The target is pyridoxamine 5'-phosphate oxidase from Actinoallomurus.

Target sequence: MSSTADGGGGLGRRQCLTLLATVPIGRIVHTDRALPAVTPVTFVLDGDVVTVHAEPTLGAAIGGSIVAFQADDVDPRTMTGWSVTVIGRALFTGGPIPRPCSGPPGRPPALRIPVQHTSGMRLGPR

Starting antibody Fv, numbered sequentially along each chain: VH: QVQLVQSGAEVKKPGASVKVSCKGSGYTFTDYSVHWVRQAPGQRLEWIGEIIAAFDIKKYNQKFKGRVTLTVDISASTAYMELSSLRSEDTAVYYCARWNAVGIDKESGIWGQGTLVTVSS VL: DVVMTQSPLSLPVTPGEPASISCRSSQSFLSGGRPIVVNWYLQKPGQSPQLLIRGNSKRASGVPDRFSGSGSGTDFTLKISRVEAEDVGVYYCMQVGNRQKTFGQGTKVEIK

Predicted structure:
């Protein structure tokens, strides 16, 4: 949900995506066997899609589900930073792994989270 | 035509300061971070710091702590790097770059042309 | 601080043959238990660096598919499946931490 930057609303979608693009690691918030779970992951942001290299067990646990993905960066010296959470339906793309020419196997399967909703905030002393 | 255009070469004496500018065009300046990297003659690339313009968030390489100041002028779409208390070992080409660590897809890794800063007595 | 060590530092190649460059970090994890993540750059003679690989393995836009990146933990590899003459230059890995970023020494790739 967008609002004015100074009116008590959170960061806008474009701002959230800008911040997400500055860090290499976030976490998926999901359900595992009826309990909440948080799984740290490396990711890339391709346009507005969070792409995560996923072990098959993570893909099986959350493929098809709506999940949260969260990243942050807080400087412990100043206690300033930001936190961004996005919501989306996780899709496990076991799509074609490119055939190797004569080298190692192609790219492993990925978990893709299209960014459907964003929520972000600045963190600081005030 | 995404471009980063840096200010011209500078010659400085030890103890002085230098301020290098980096003007971005062809894109929304506030959507990206700006990184600064230098390369002394024959040496490896060295990361100086990062500024996230929309938020005035700055990160500095610990090596340069206290000597580097990163700023932006959003209305001019320009980033600045100021390095103070110059030493001869600060002689290098200084680059600005628009990149994000692992996030933004297609035009990641746009670099300015470099600015030679020479520090000599 | 994380030190990134590349090998080899000089890599003479014959066009058409594969090439492989290794990058090793001094630590298995960053502060706070975060894994090491690496980007790869090419600096051609007289040019600014250009991004090749981000996030260990994702090719940047416009980078030919003969370039591939892999690795995790402390060991990261850039491979060129068939080197072309235009691939000469110095290749750098860079550790991408939230607070610090660290380049390797560079690997000079040149035609034999």
């Amino acid at each position: 949900m967008s609002s004015t930057a100074d009116g008590g609303g959170g960061l806008g979608r474009r701002q959230c995506l800008t911040l997400l693009a500055t860090v290499p690691i976030g976490r998926i918030v999901h359900t595992d066997r009826a309990l909440p779970a948080v799984t740290p992951v490396t990711f890339v942001l391709d346009g507005d899609v969070v792409t995560v290299h996923a072990e098959p067990t993570l893909g099986a646990a959350i493929g098809g589900s709506i999940v949260a993905f969260q990243a942050d960066d807080v400087d412990p010296r100043t206690m300033t930073g930001w936190s961004v959470t996005v919501i989306g339906r996780a899709l496990f793309t076991g799509g074609p792994i490119p055939r190797p020419c004569s080298g190692p196997p192609g790219r492993p399967p990925a978990l893709r989270i299209p960014v459907q909703h964003t929520s972000g905030m600045r963190l600081g002393p005030r | 035509q995404v471009q980063l255009v840096q200010s011209g070469a500078e010659v400085k004496k030890p103890g002085a300061s230098v301020k290098v500018s980096c003007k971005g065009s062809g894109y929304t300046f506030t959507d990206y971070s700006v990184h600064w990297v230098r390369q002394a003659p024959g040496q490896r690339l060295e990361w100086i710091g990062e500024i996230i313009a929309a938020f005035d968030i700055k990160k500095y390489n610990q090596k340069f702590k206290g000597r580097v100041t990163l700023t932006v002028d959003i209305s001019a779409s320009t980033a600045y790097m100021e390095l103070s208390s110059l030493r001869s070992e600060d002689t290098a080409v200084y680059y600005c770059a628009r990149w994000n660590a692992v996030g933004i897809d297609k035009e990641s890794g746009i670099w300015g042309q470099g600015t030679l800063v020479t520090v000599s007595s | 601080d994380v030190v990134m060590t590349q090998s080899p530092l000089s890599l003479p190649v014959t066009p058409g043959e594969p090439a492989s460059i290794s990058c090793r970090s001094s630590q298995s994890f960053l502060s706070g238990g975060r894994p090491i993540v690496v980007n790869w750059y090419l600096q051609k003679p007289g040019q600014s660096p250009q991004l090749l690989i981000r996030g260990n393995s994702k090719r940047a836009s416009g980078v030919p598919d003969r370039f591939s990146g892999s690795g995790s933990g402390t060991d990261f590899t850039l491979k060129i499946s068939r080197v072309e003459a235009e691939d000469v230059g110095v290749y750098y890995c860079m550790q991408v931490g939230n607070r610090q970023k660290t380049f390797g020494q560079g690997t000079k790739v040149e035609i034999k």

All structures here, and all gains or losses in binding, are computed rather than measured.

Does glutamine in place of heavy Phe55 compromise binding relative to the starting design?

Yes, predicted binding falls sharply. In CDR-H2, the phenylalanine rests against the target's Leu11, Gln15, Leu19 and Arg122, with a backbone hydrogen bond to Arg122. The variant cannot be placed reliably, but polar glutamine probably suits this partly greasy patch less well than an aromatic ring.

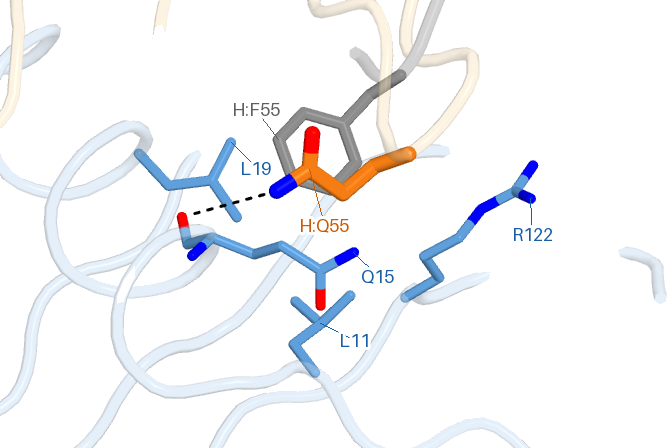
Glutamine (orange) in place of heavy Phe55 (gray), with the target's Leu11, Gln15, Leu19 and Arg122 in blue. These views use one predicted model apiece and draw its polar contacts as dashes; the text follows the consensus of the predictions, so the two can differ.

Would a variant with tyrosine in place of light Arg54 bind better or worse than the starting design?

Far worse, by prediction. This framework arginine forms a salt bridge with the target's Asp46. Where the variant sits is uncertain, but neutral tyrosine cannot make that charge pair, which may explain the drop.

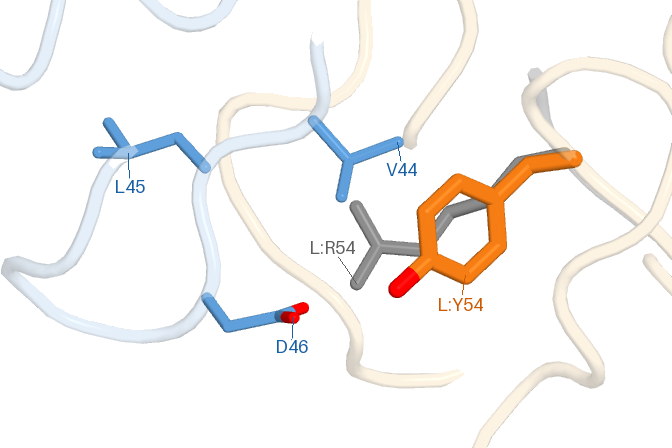
Tyrosine in place of light Arg54, overlaid on the earlier pose beside the target's Val44, Leu45 and Asp46.

How does the variant with aspartate in place of heavy Ser33 compare?

It is expected to bind much more weakly than the starting design. The CDR-H1 serine only grazes the target's Thr22, and the variant has no dependable pose, so contacts explain little. There may be too little room or water here for a carboxylate.

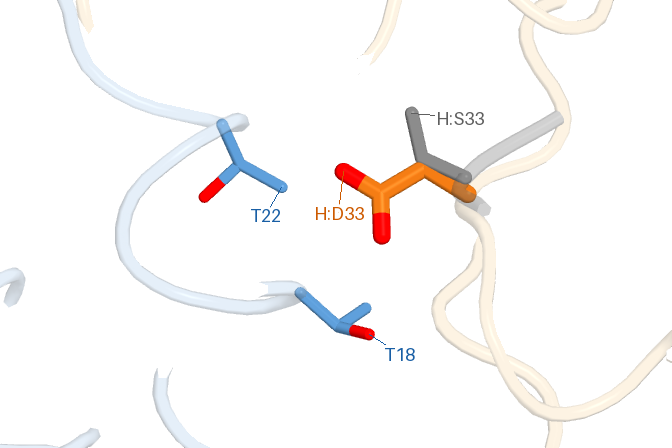
Aspartate in place of heavy Ser33, overlaid on the earlier pose near the target's Thr18 and Thr22.

Does serine in place of light Arg99 improve complementarity with the target?

No, modelled binding worsens greatly. From CDR-L3, the arginine forms a salt bridge with the target's Asp73, hydrogen-bonds to the backbone of Val74 and lies against Asp75. The variant's placement is unresolved, but serine presumably lacks both the reach and the charge for this acidic stretch.

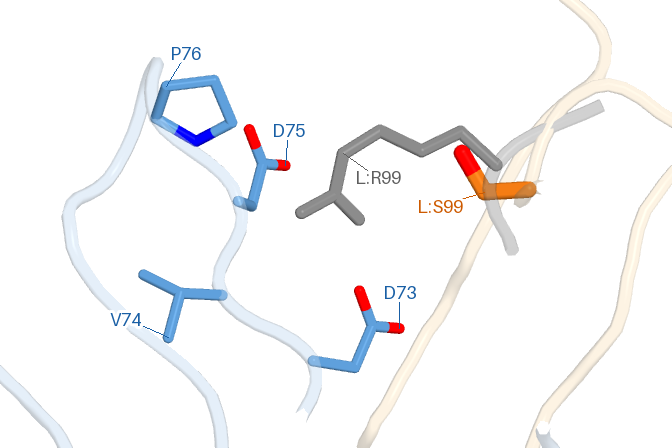
Serine in place of light Arg99, overlaid on the earlier pose beside the target's Asp73 through Pro76.

Does binding survive intact with proline in place of heavy Lys59?

No, it is predicted to weaken severely. This CDR-H2 lysine also pairs with the target's Asp73. Proline removes the charge and constrains the backbone, and without a trustworthy pose either could be responsible. The starting design remains the best so far.

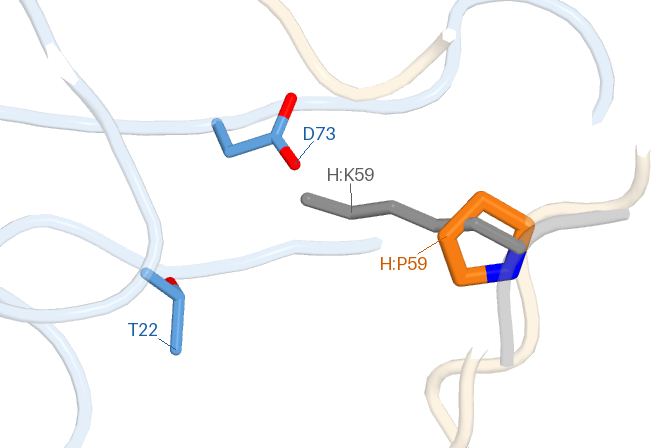
Proline in place of heavy Lys59, overlaid on the earlier pose near the target's Thr22 and Asp73.

Is arginine in place of heavy Asp105 a neutral change for binding?

No, it brings a large predicted benefit and is carried forward. The CDR-H3 aspartate sits against the target's Asp46, whereas arginine makes no lasting target contact, so the gain plausibly comes from relieving repulsion between acids.

Other contacts shift too. Heavy Val102 trades the target's Pro24 for Leu17, light Val96 picks up Pro24, and light Asn98 hydrogen-bonds to the target's Asp72 backbone. Heavy Asp31 and light Arg34 lose their packing against the target's Arg14 and Ile25, respectively.

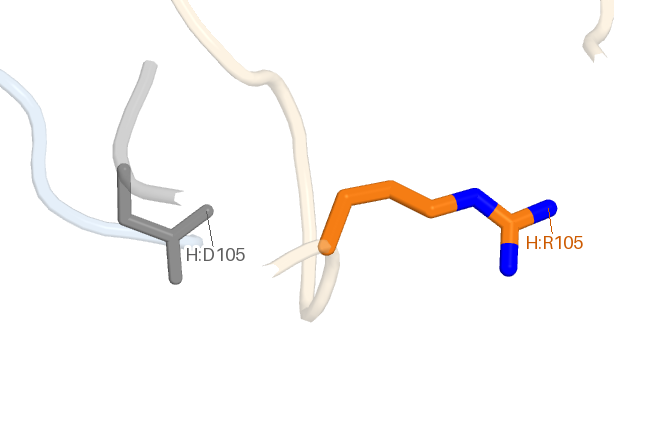
Arginine in place of heavy Asp105, with the previous binder overlaid on the new pose and no target residue close enough to show.

Does tryptophan in place of heavy Asp31 compromise binding relative to the best design so far?

Yes, the computed loss is large. The CDR-H1 aspartate makes a salt bridge with the target's Arg14 and a backbone hydrogen bond to Thr18. No reliable pose emerges for tryptophan, whose bulk or lack of charge could be at fault.

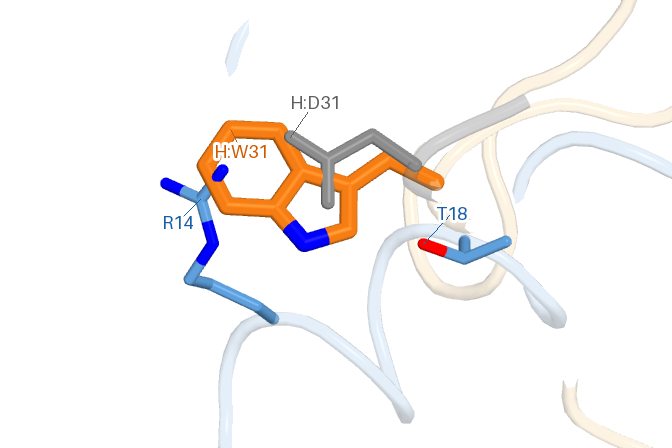
Tryptophan in place of heavy Asp31, overlaid on the earlier pose beside the target's Arg14 and Thr18.

Would a variant with serine in place of heavy Asp31 bind the target more or less tightly than the best design so far?

Much less tightly, as modelled, and again the pose is uncertain. Since a small polar residue and a large aromatic one both fare badly, the likeliest shared cause is losing the negative charge opposite the target's Arg14. The aspartate stays.

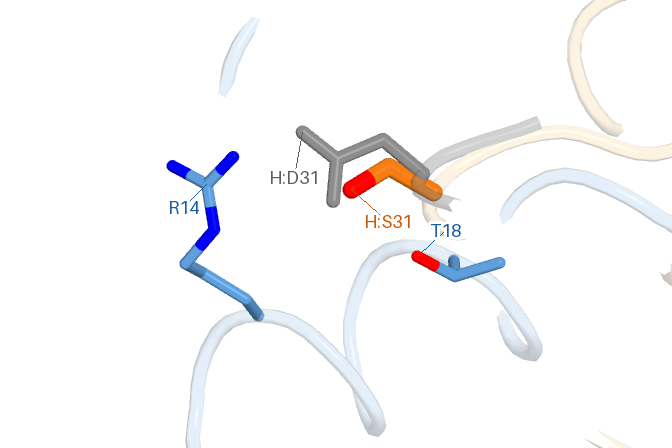
Serine in place of heavy Asp31, overlaid on the earlier pose beside the target's Arg14 and Thr18.

How does valine in place of light Asn98 compare with the best design so far?

This variant is predicted to bind more weakly and is set aside. At this CDR-L3 position both residues touch the target's Val23 and Asp73, but only asparagine hydrogen-bonds to Asp73 and the Asp72 backbone. Light Arg34 regains the target's Ile25 and light Arg99 bonds to the target's Val74 backbone, apparently without making up the loss.

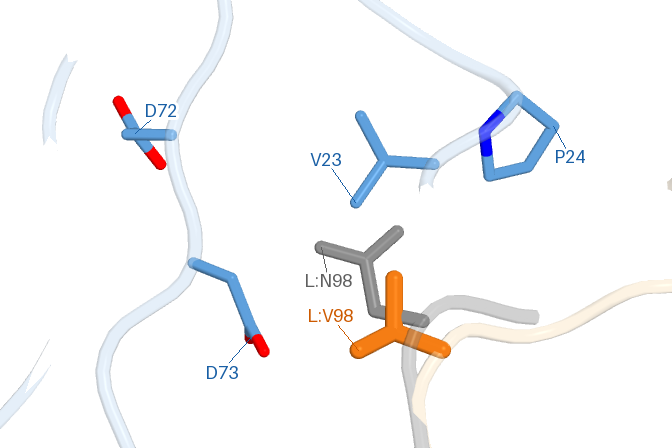
Valine in place of light Asn98, with the target's Val23, Pro24, Asp72 and Asp73.

Does lysine in place of heavy Ile104 improve complementarity?

Yes, computed binding improves, and the substitution is kept. The CDR-H3 isoleucine merely brushes the target's Gly47, and lysine finds no steady partner, although light Arg99 gains packing against the target's Asp73. Local contacts do not explain the result. Extra positive charge may suit the neighbourhood of the target's Asp46.

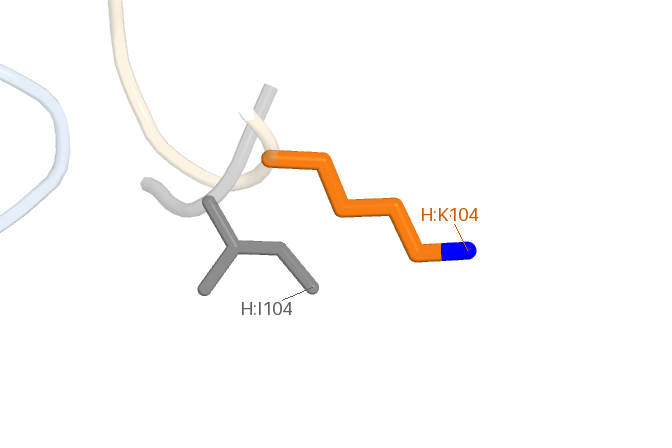
Lysine in place of heavy Ile104, with no target residue close enough to show.

Does binding survive intact with lysine in place of heavy Glu50?

No, it is expected to fall far below that of the best design so far. The CDR-H2 glutamate scarcely meets the target's Thr22, and the variant's pose is doubtful, so contacts offer no clear reason. Reversing this charge might disturb the antibody's own loops.

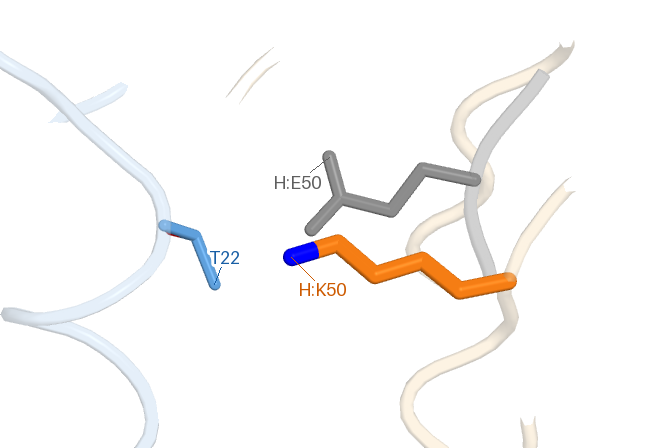
Lysine in place of heavy Glu50, with the target's Thr22.

Is leucine in place of light Arg99 a neutral substitution?

No, it is strongly detrimental to predicted binding. In the best design so far, arginine lies against the target's Asp73 and Asp75 and forms salt bridges with both. Leucine holds no steady contact, while light Val96 loses the target's Pro24 and light Asn98 loses its bond to the target's Asp72. Like serine, leucine points to a need for positive charge here.

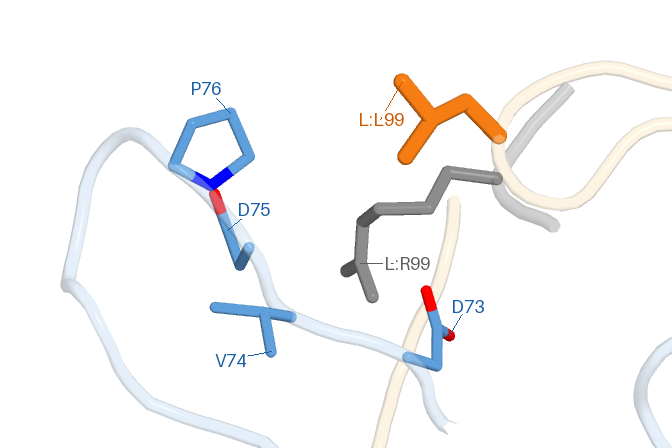
Leucine in place of light Arg99, with the target's Asp73 through Pro76.

Does leucine in place of heavy Phe55 compromise binding?

Yes, the predicted drop is steep, so phenylalanine stays. Its ring covers the target's Leu11, Gln15, Thr18, Leu19 and Arg122, whereas leucine packs only against Leu19 and makes a backbone hydrogen bond to Arg122. Heavy Ile52 gains contact with Leu19, and light Arg99 loses packing against the target's Asp73. Taken with glutamine, this suggests that the ring's broad surface matters beyond hydrophobicity alone.

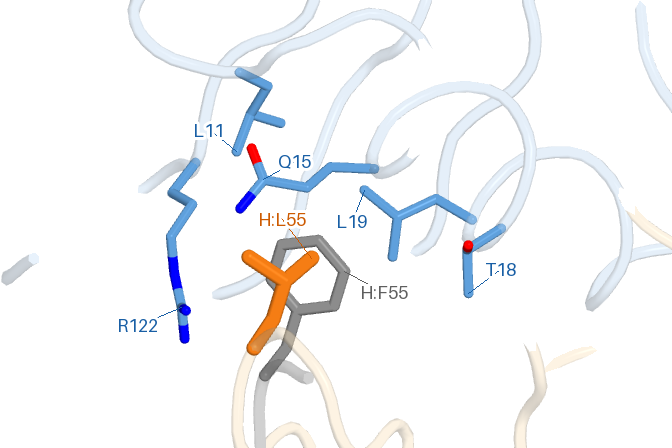
Leucine in place of heavy Phe55, with the target's Leu11, Gln15, Thr18, Leu19 and Arg122.

Would a variant with tyrosine in place of light Lys58 bind better or worse than the best design so far?

Better, by prediction, and it is kept. The CDR-L2 lysine touches the target's Val44 and pairs with Asp46, but lies near the target's positively charged Arg112. Tyrosine instead settles against the target's Thr42, Phe43, Val44, Val52 and His53, hydrogen-bonding to Thr42 and to the backbones of Thr42 and His53.

Light Ser57 also gains a hydrogen bond to His53, while light Val37, Arg54 and Val96 lose contacts with the target's Thr42, Leu45 and Pro24, respectively. The broader fit and reduced repulsion seem to outweigh these losses and the missing salt bridge.

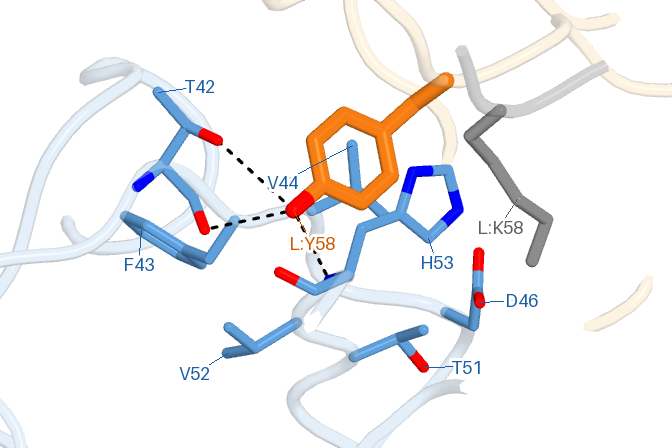
Tyrosine in place of light Lys58, with the target's Thr42, Phe43, Val44, Asp46, Val52 and His53.

Which design ranks highest overall?

It combines heavy Lys104, heavy Arg105 and light Tyr58, has a confidently modelled interface, and is predicted to bind far better than the start.

Its sequence: VH: QVQLVQSGAEVKKPGASVKVSCKGSGYTFTDYSVHWVRQAPGQRLEWIGEIIAAFDIKKYNQKFKGRVTLTVDISASTAYMELSSLRSEDTAVYYCARWNAVGKRKESGIWGQGTLVTVSS VL: DVVMTQSPLSLPVTPGEPASISCRSSQSFLSGGRPIVVNWYLQKPGQSPQLLIRGNSYRASGVPDRFSGSGSGTDFTLKISRVEAEDVGVYYCMQVGNRQKTFGQGTKVEIK

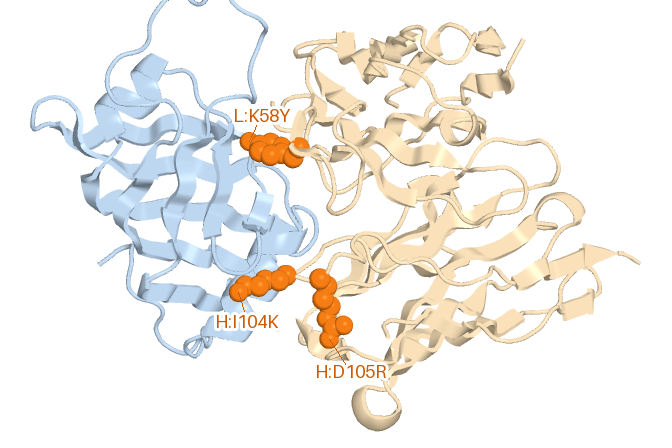
The whole final complex, with the target pale blue, the binder pale orange and the substituted side chains as orange spheres.

What does this target want from a binder?

The predictions favor an aromatic ring at heavy 55, against the target's Gln15, Leu19 and Arg122, and a hydrogen-bonding aromatic at light 58, against the target strands bearing Thr42 and His53. They also favor matched charges: an acid at heavy 31 for the target's Arg14, and lysine at heavy 59 with arginine at light 99 for its Asp73 and Asp75 patch. Arginine is preferred at light 54, asparagine at light 98, and basic residues at heavy 104 and 105, though these last two make no steady target contact.

They disfavor an acid beside the target's Asp46, a smaller side chain at heavy 55, and uncharged replacements at heavy 31 or light 99. Even positions with little target contact call for care, since aspartate at heavy 33 and lysine at heavy 50 both carry large predicted costs.